# Shaping a minibinder for a BON domain-containing protein

An arginine sits on a loop of the target, near a helix bearing two adjacent tyrosines. The target is a BON domain-containing protein from Planctomycetota, and the binder is a helical minibinder of 90 residues.

Target sequence: MTQTPSSRAEHLVPVSVGRTQPDSLDEKSQAVEAQIRRVGRRGLADVHAKAMDGWIVLQGRVPSYYLKQIAQESVRPLAIGMQIRNQIRVCQ

Starting binder: SLSKAEIRRILKEYSPKEAAEIIKEELRELRDRALAASGEERAEILREFREIFSALMSIVMEADAAGDDELVDALESVFDLAVKYYMSLQ

Folding the sequences together gives this model.
Amino acid sequence: MTQTPSSRAEHLVPVSVGRTQPDSLDEKSQAVEAQIRRVGRRGLADVHAKAMDGWIVLQGRVPSYYLKQIAQESVRPLAIGMQIRNQIRVCQ
Amino acid sequence: SLSKAEIRRILKEYSPKEAAEIIKEELRELRDRALAASGEERAEILREFREIFSALMSIVMEADAAGDDELVDALESVFDLAVKYYMSLQ
């Protein structure tokens, strides 16, 4: 006498619970921008990020190629399974 | 050639500003060799630039984490010059 609950029945429950991960591309964009801010460099203040279908796009202005590369490297851990399009302009 | 070890040796022996000038001169010489090269020789020099990018980025990030602003400023200018030379060779 054994009852074996089916794990498939759990897939029929439409109600979601709270999440600890980003739920939308807007939340992903905010997470990426927060990561850039955590670098703590003043020259990165004009850098912004947008997450879109399969892409993280970096835009804005920096005073050096070093800072352009730093912005990209800082967000790479958040870009797993996505591609980075670095459109940051270097204004020297 | 400018390996990571060679860059660290220069930084140990010279002030940040002096080291930056020495490394910039080495980069200029590398750029000039690439301009005179073609085929596989040129491709190898371009690969050397990419290895230098990796080495410089590693070292500058270490300096940044250590709060050594003078070294960061000096090496940032070196990194930017390396990028400009590499782009001019594409």

Nothing here is measured in a lab: the structures are computed, and each effect is judged from the predicted interface. Every candidate is made from the best design so far, the current lead, and compared with it. Changes are always to the binder.

## E76D

Binder E76, on helix 4, forms a salt bridge with target R41, hydrogen-bonds to target S64 and rests against target Y66. Is predicted binding better after E76D, or not?

It is far worse, and the binder cannot be placed with confidence. Aspartate keeps the charge on a shorter side chain, perhaps leaving it at the interface without a well-placed partner.

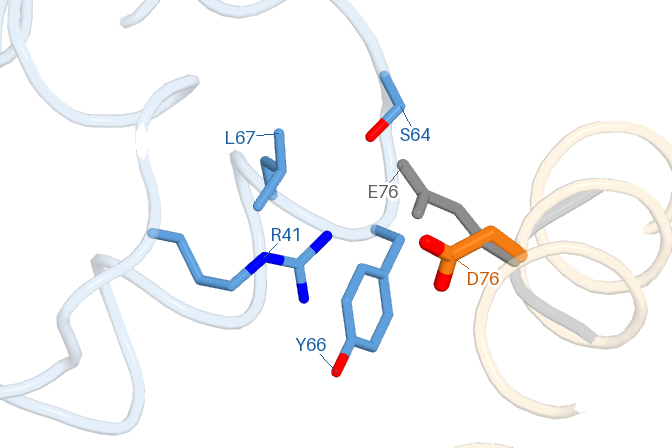
E76D overlaid on the earlier pose, with the old side chain gray, the new one orange and target R41, S64, Y66 and L67 blue. Here and below, any dashes link polar atoms that lie close in one sampled model; the discussion ignores those that don't recur across predictions.

## D64V and F79M

Binder D64, on helix 3, pairs with target R41, while F79, on helix 4, lies against target Y65, Y66 and Q69. Is the D64V and F79M candidate expected to keep, gain or lose binding?

It is likely to lose binding, and no reliable pose emerges. The missing charge, the missing ring or both could be responsible.

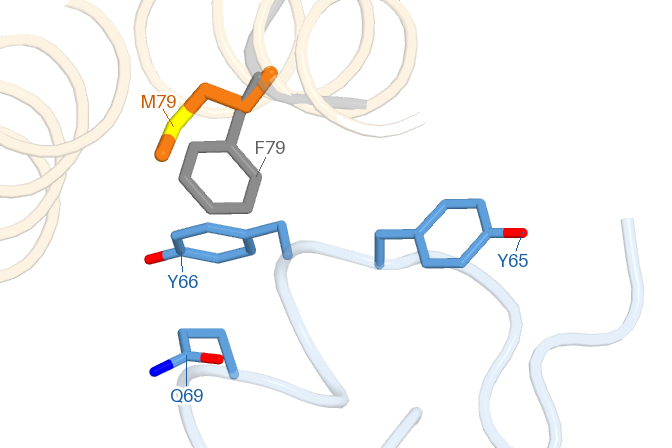
F79M overlaid on the earlier pose, beside target Y65, Y66 and Q69.

## E76Y and K84R

Binder E76 reaches target R41, S64 and Y66; K84 touches target Y65 and hydrogen-bonds to target Q92. Do E76Y and K84R improve recognition of the target?

No, predicted recognition worsens greatly, leaving the pose uncertain. A tyrosine may be too bulky at position 76, though K84R could also contribute.

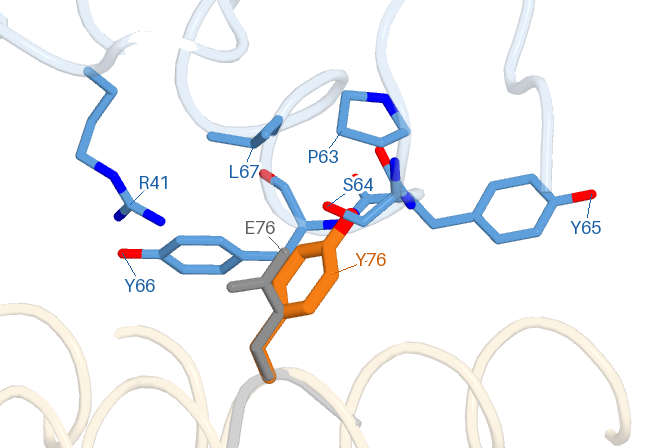
E76Y overlaid on the earlier pose, near target R41, S64, Y65 and Y66.

## E76R and D80R

Binder E76 pairs with target R41, and D80 hydrogen-bonds to target Q92 and the backbone of target Y65 and Y66. What is the consequence of reversing both charges with E76R and D80R?

Predicted binding is greatly reduced, with no dependable pose. Arginines would plausibly repel target R41, and they cannot accept backbone hydrogen bonds as a carboxylate does.

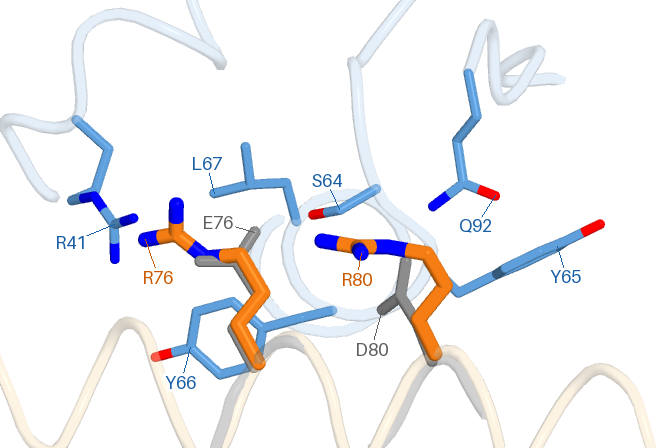
E76R and D80R overlaid on the earlier pose, near target R41, Y65, Y66 and Q92.

## E76A

E76A trims the glutamate that meets target R41, S64 and Y66 down to a methyl group. Does this candidate lose or gain affinity relative to the current lead?

It gains a great deal of predicted affinity and becomes the current lead. A76 simply rests on target Y66. The position seems to suit a small, uncharged side chain, and glutamate may have been tolerated because it could reach target R41. A salt bridge does not always repay the cost of taking a charge out of water.

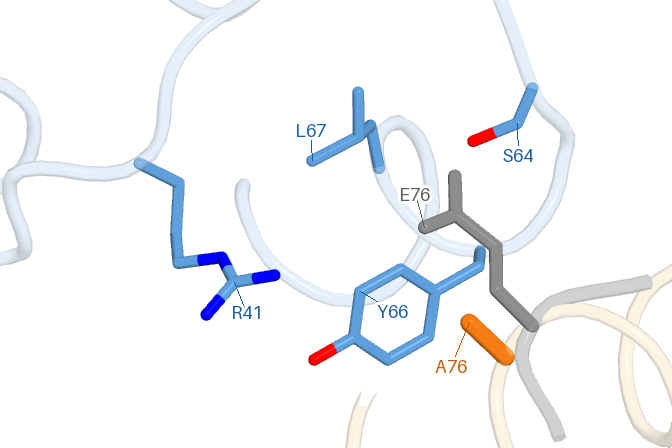
E76A beside target R41, S64, Y66 and L67.

## M57V and D80E

Binder M57, on helix 3, spans target Y66, Q69, I70 and E73, while D80 holds the backbone of target Y65 and Y66. Is predicted binding better after M57V and D80E?

No, it is far worse, and the placement is unreliable. Valine may fall short of its patch, or glutamate may overshoot the backbone that aspartate meets.

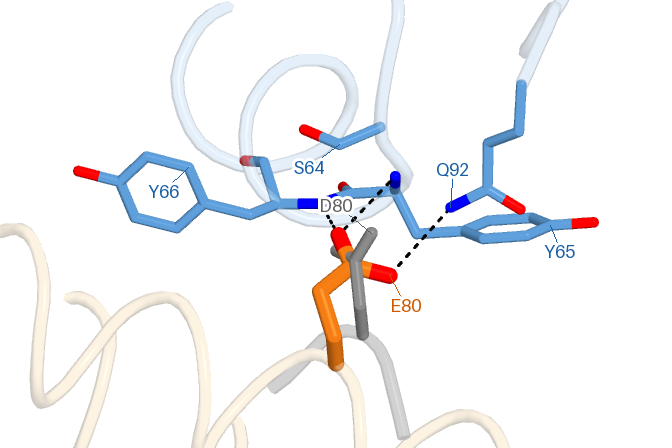
D80E with target S64, Y65, Y66 and Q92.

## L35R and D64L

Binder L35, on helix 2, has no lasting contact with the target, and D64 forms a salt bridge with target R41. Should we expect L35R with D64L to keep, gain or lose binding?

It is likely to gain binding, and both changes carry forward. R35 stays out of the interface, while L64 settles against target V39, R41 and I70. Target R41 now pairs with binder D69 and D73 and touches binder V72. Binder M57 and V60 leave target Y66, and K84 releases target Q92. The gain plausibly comes from adding nonpolar contact while the arginine finds other partners, although D64L is not tested alone.

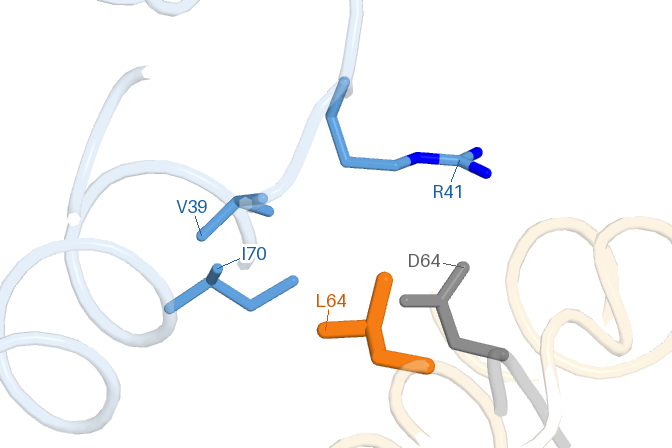
D64L among target V39, R41 and I70.

## M57L and L64F

Binder M57 now touches target Q69, I70 and E73, and L64 covers target V39, R41 and I70. Do M57L and L64F confer improved recognition?

No, modelled recognition worsens sharply. L57 keeps only target Q69, F64 keeps only target V39, and binder D69 loses its salt bridge. Both replacements are hydrophobic, so shape is the likely problem.

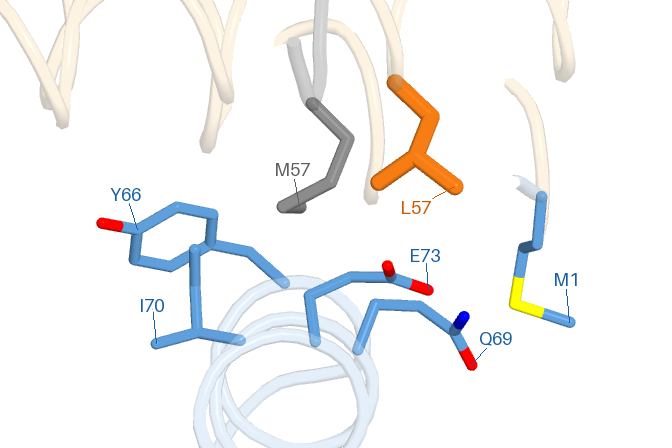
M57L near target Y66, Q69, I70 and E73.

## D73N and F79M

Binder D73, on helix 4, pairs with target R41, and F79 contacts target Y65, Y66 and Q69. What do D73N and F79M mean for binding?

Predicted binding is much reduced. N73 offers target R41 a hydrogen bond in place of the salt bridge, and M79 touches only target Y66. Weaker charge attraction and the loss of a flat ring may both matter.

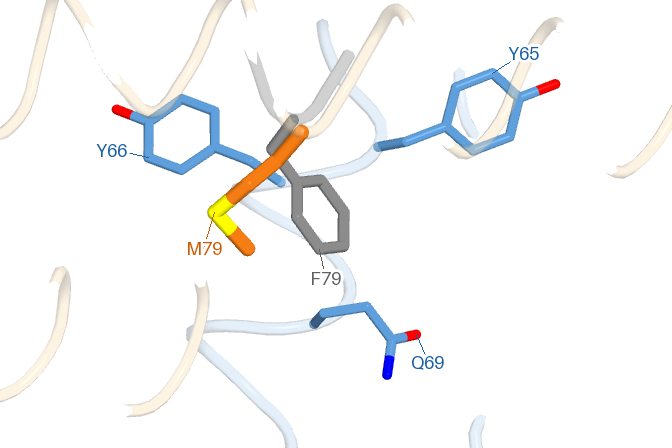
F79M against target Y65, Y66 and Q69.

## F79W

F79W enlarges the binder ring that lies against target Y65, Y66 and Q69. Does the candidate lose or gain affinity?

It loses predicted affinity. W79 touches the same residues, so the contacts do not explain the result; the larger ring may simply fit less well.

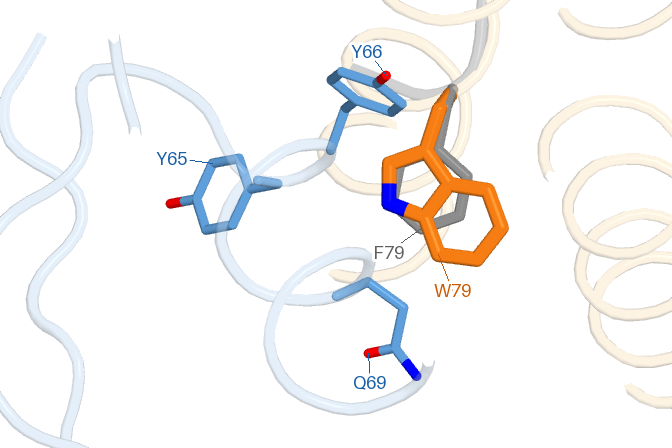
F79W against target Y65, Y66 and Q69.

## D73Q and D80S

Binder D73 pairs with target R41, and D80 hydrogen-bonds to target Q92 and the backbone of target Y65 and Y66. Is computed binding better after D73Q and D80S, or not?

It is far worse, with no trustworthy pose. Removing both carboxylates probably loosens the hold on the arginine and the backbone together.

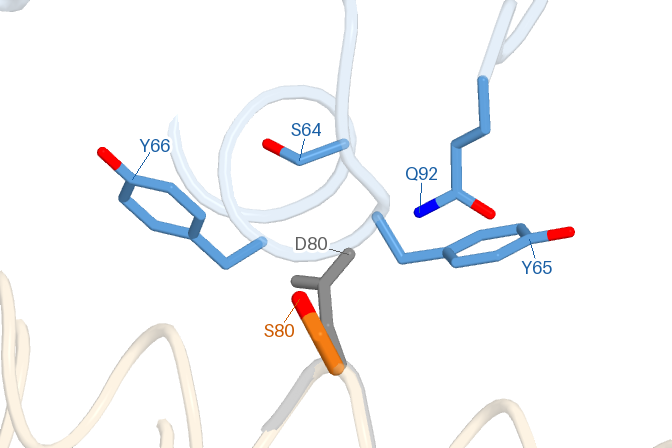
D80S overlaid on the earlier pose, with target S64, Y65, Y66 and Q92.

## M57K and V83Q

Binder M57 lies along target Q69, I70 and E73, and V83, on helix 4, touches target Y65. With M57K and V83Q, is binding expected to hold, rise or fall?

It is likely to fall steeply. K57 makes a salt bridge with target E73 but leaves target Q69 and I70, while Q83 still touches target Y65. The new charge pair apparently cannot make up for lost nonpolar packing.

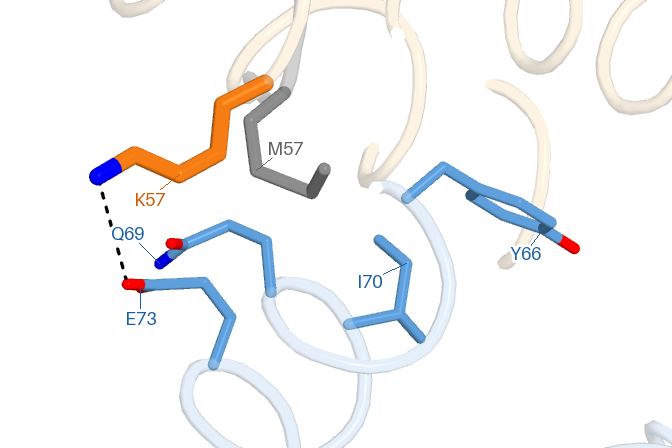
M57K near target Y66, Q69, I70 and E73.

## D69P

Binder D69, on helix 4, forms a salt bridge with target R41. Does D69P improve recognition?

No, predicted recognition worsens. P69 makes no stable contact, and binder V72 also leaves target R41. The lost charge is a likely cause, though proline may disturb the backbone too.

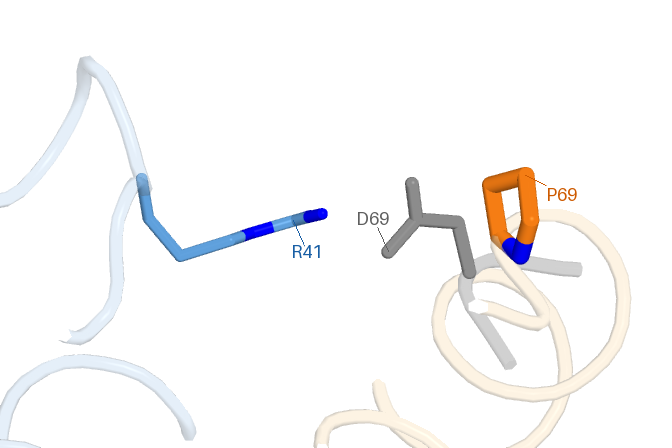
D69P beside target R41.

## D73L

D73L puts a nonpolar side chain where binder D73 pairs with target R41. How would you summarise the effect on binding?

Predicted binding is reduced. L73 finds no steady partner, and binder L64 and V72 both lose touch with target R41. This suggests that the aspartate helps hold the arginine where its neighbours can pack against it.

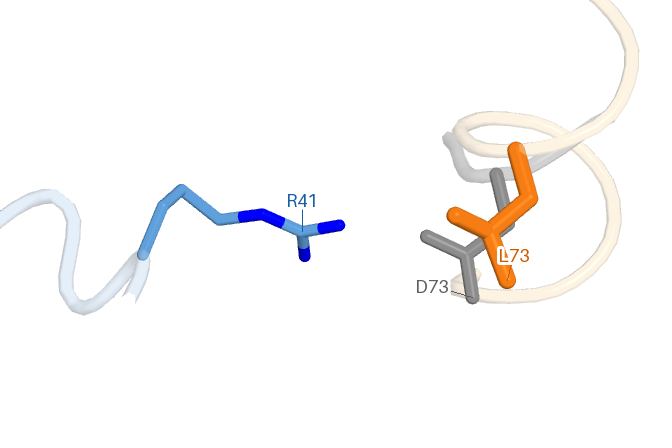
D73L beside target R41.

## L64V and V83P

Binder L64 meets target V39, R41 and I70, and V83 rests on target Y65. Do L64V and V83P bring a loss or a gain in affinity?

Neither: predicted affinity is about the same, and the current lead stays. V64 keeps only target V39, P83 still touches target Y65, and binder F79 leaves target Y65 and Q69. New contacts from binder M57 and V60 to target Y66, and from binder M61 to target I70, may compensate.

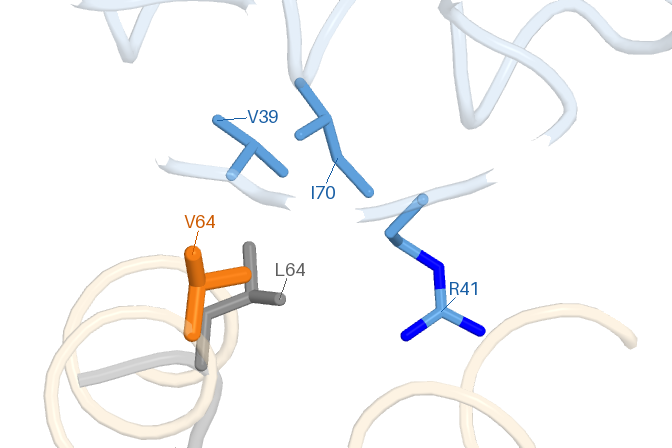
L64V among target V39, R41 and I70.

## F79I and D80L

Binder F79 lies against target Y65, Y66 and Q69, while D80 hydrogen-bonds to the backbone of those tyrosines. Is predicted binding better after F79I and D80L?

No, it is far worse, and the pose is unresolved. Leucine's side chain cannot make those hydrogen bonds and isoleucine has no ring; either could account for the drop.

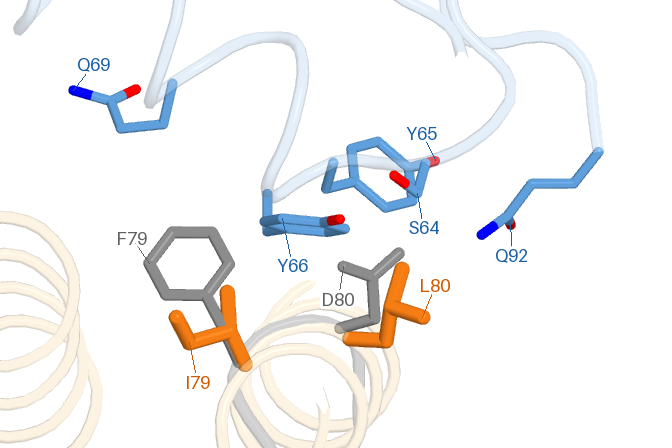
F79I and D80L overlaid on the earlier pose, with target S64, Y65, Y66, Q69 and Q92.

## M57L and F79V

Binder M57 contacts target Q69, I70 and E73, and F79 contacts target Y65, Y66 and Q69. Is M57L with F79V expected to keep, gain or lose binding?

It is likely to lose binding. L57 no longer reaches target I70, and V79 touches only target Y66. The shorter side chains seem to cover too little, even though binder F53, M61 and K84 pick up contacts.

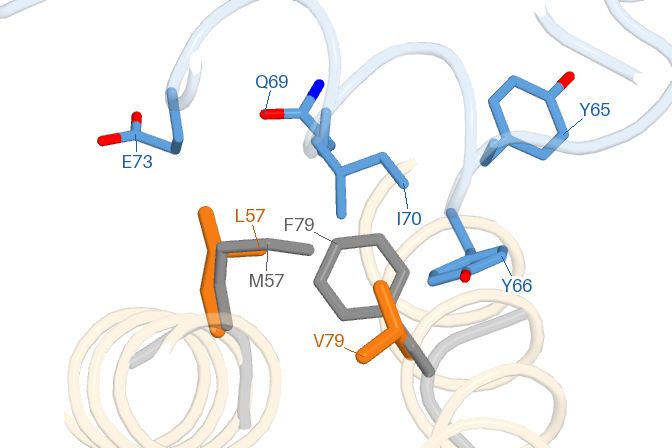
M57L and F79V near target Y65, Y66, Q69, I70 and E73.

## F79Y and K84E

Binder F79 sits against target Y65, Y66 and Q69, while K84 has no persistent contact in the current lead. Do F79Y and K84E confer improved recognition?

Yes, predicted recognition improves, and this candidate becomes the current lead. Y79 preserves the ring's contacts, E84 hydrogen-bonds to target Q92, and binder M57 regains target Y66. Keeping the ring's shape while adding a polar contact may explain the gain, but neither change can be credited alone.

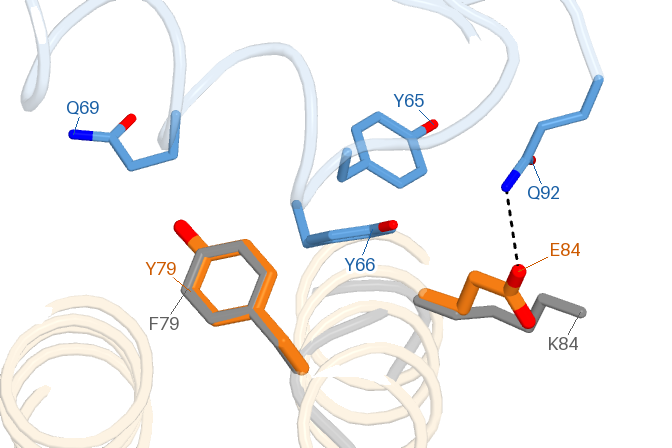
F79Y and K84E with target Y65, Y66, Q69 and Q92.

## D69A

D69A replaces a binder aspartate that pairs with target R41 by a small residue suited to helices. What is the consequence for binding?

Predicted binding is reduced. A69 makes no lasting contact, and binder L64 and V72 slip off target R41. Since alanine and proline both fare worse here, the missing carboxylate is the simplest explanation.

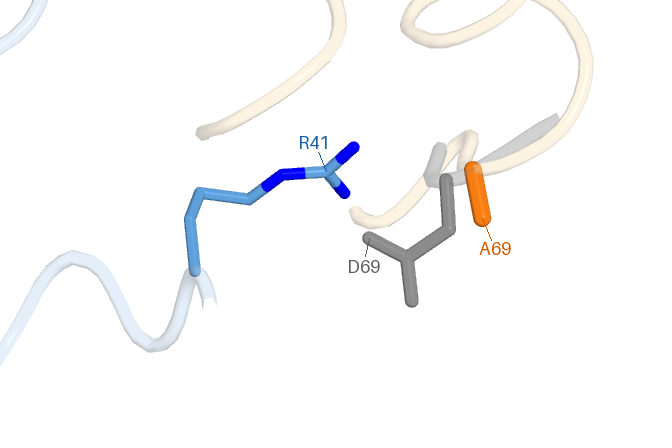
D69A beside target R41.

## What this target wants from a binder

The best design overall is the F79Y and K84E candidate, which also carries L35R, D64L and E76A. It is predicted to bind far better than the starting design, with a confidently modelled interface.

Final binder: SLSKAEIRRILKEYSPKEAAEIIKEELRELRDRARAASGEERAEILREFREIFSALMSIVMEALAAGDDELVDALASVYDLAVEYYMSLQ

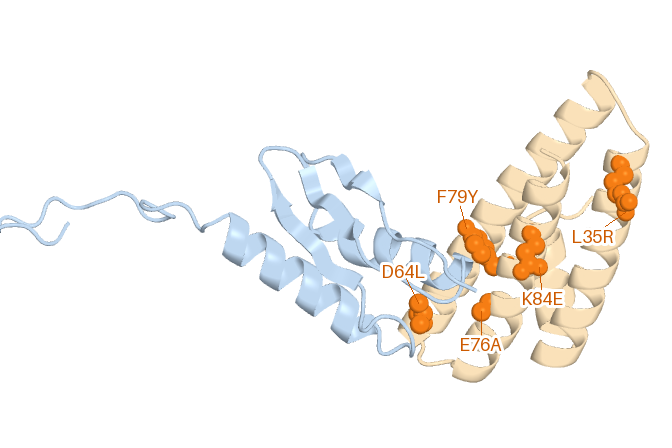
The whole final complex, with the target pale blue, the binder pale orange and side chains that differ from the start as orange spheres.

The predictions favor an interface carried by binder helices 3 and 4. Around target R41, they favor aspartates at binder positions 69 and 73, with V72 alongside and an aliphatic residue such as leucine at 64, which also reaches target V39 and I70.

At the target's tyrosines, they favor a small alanine at binder position 76, phenylalanine or tyrosine at 79, and aspartate at 80 to meet the backbone, with binder V83 resting on target Y65. A flexible methionine at binder position 57 spans the target helix from Y66 to E73, and glutamate at binder position 84 reaches target Q92. The evidence for binder positions 57, 64, 80, 83 and 84 comes only from paired changes, so it is less certain.

The predictions argue against removing the binder's acids at 69, 73 or 80, putting charge or bulk at 76, replacing the methionine at 57, or using tryptophan or a side chain without a ring at 79.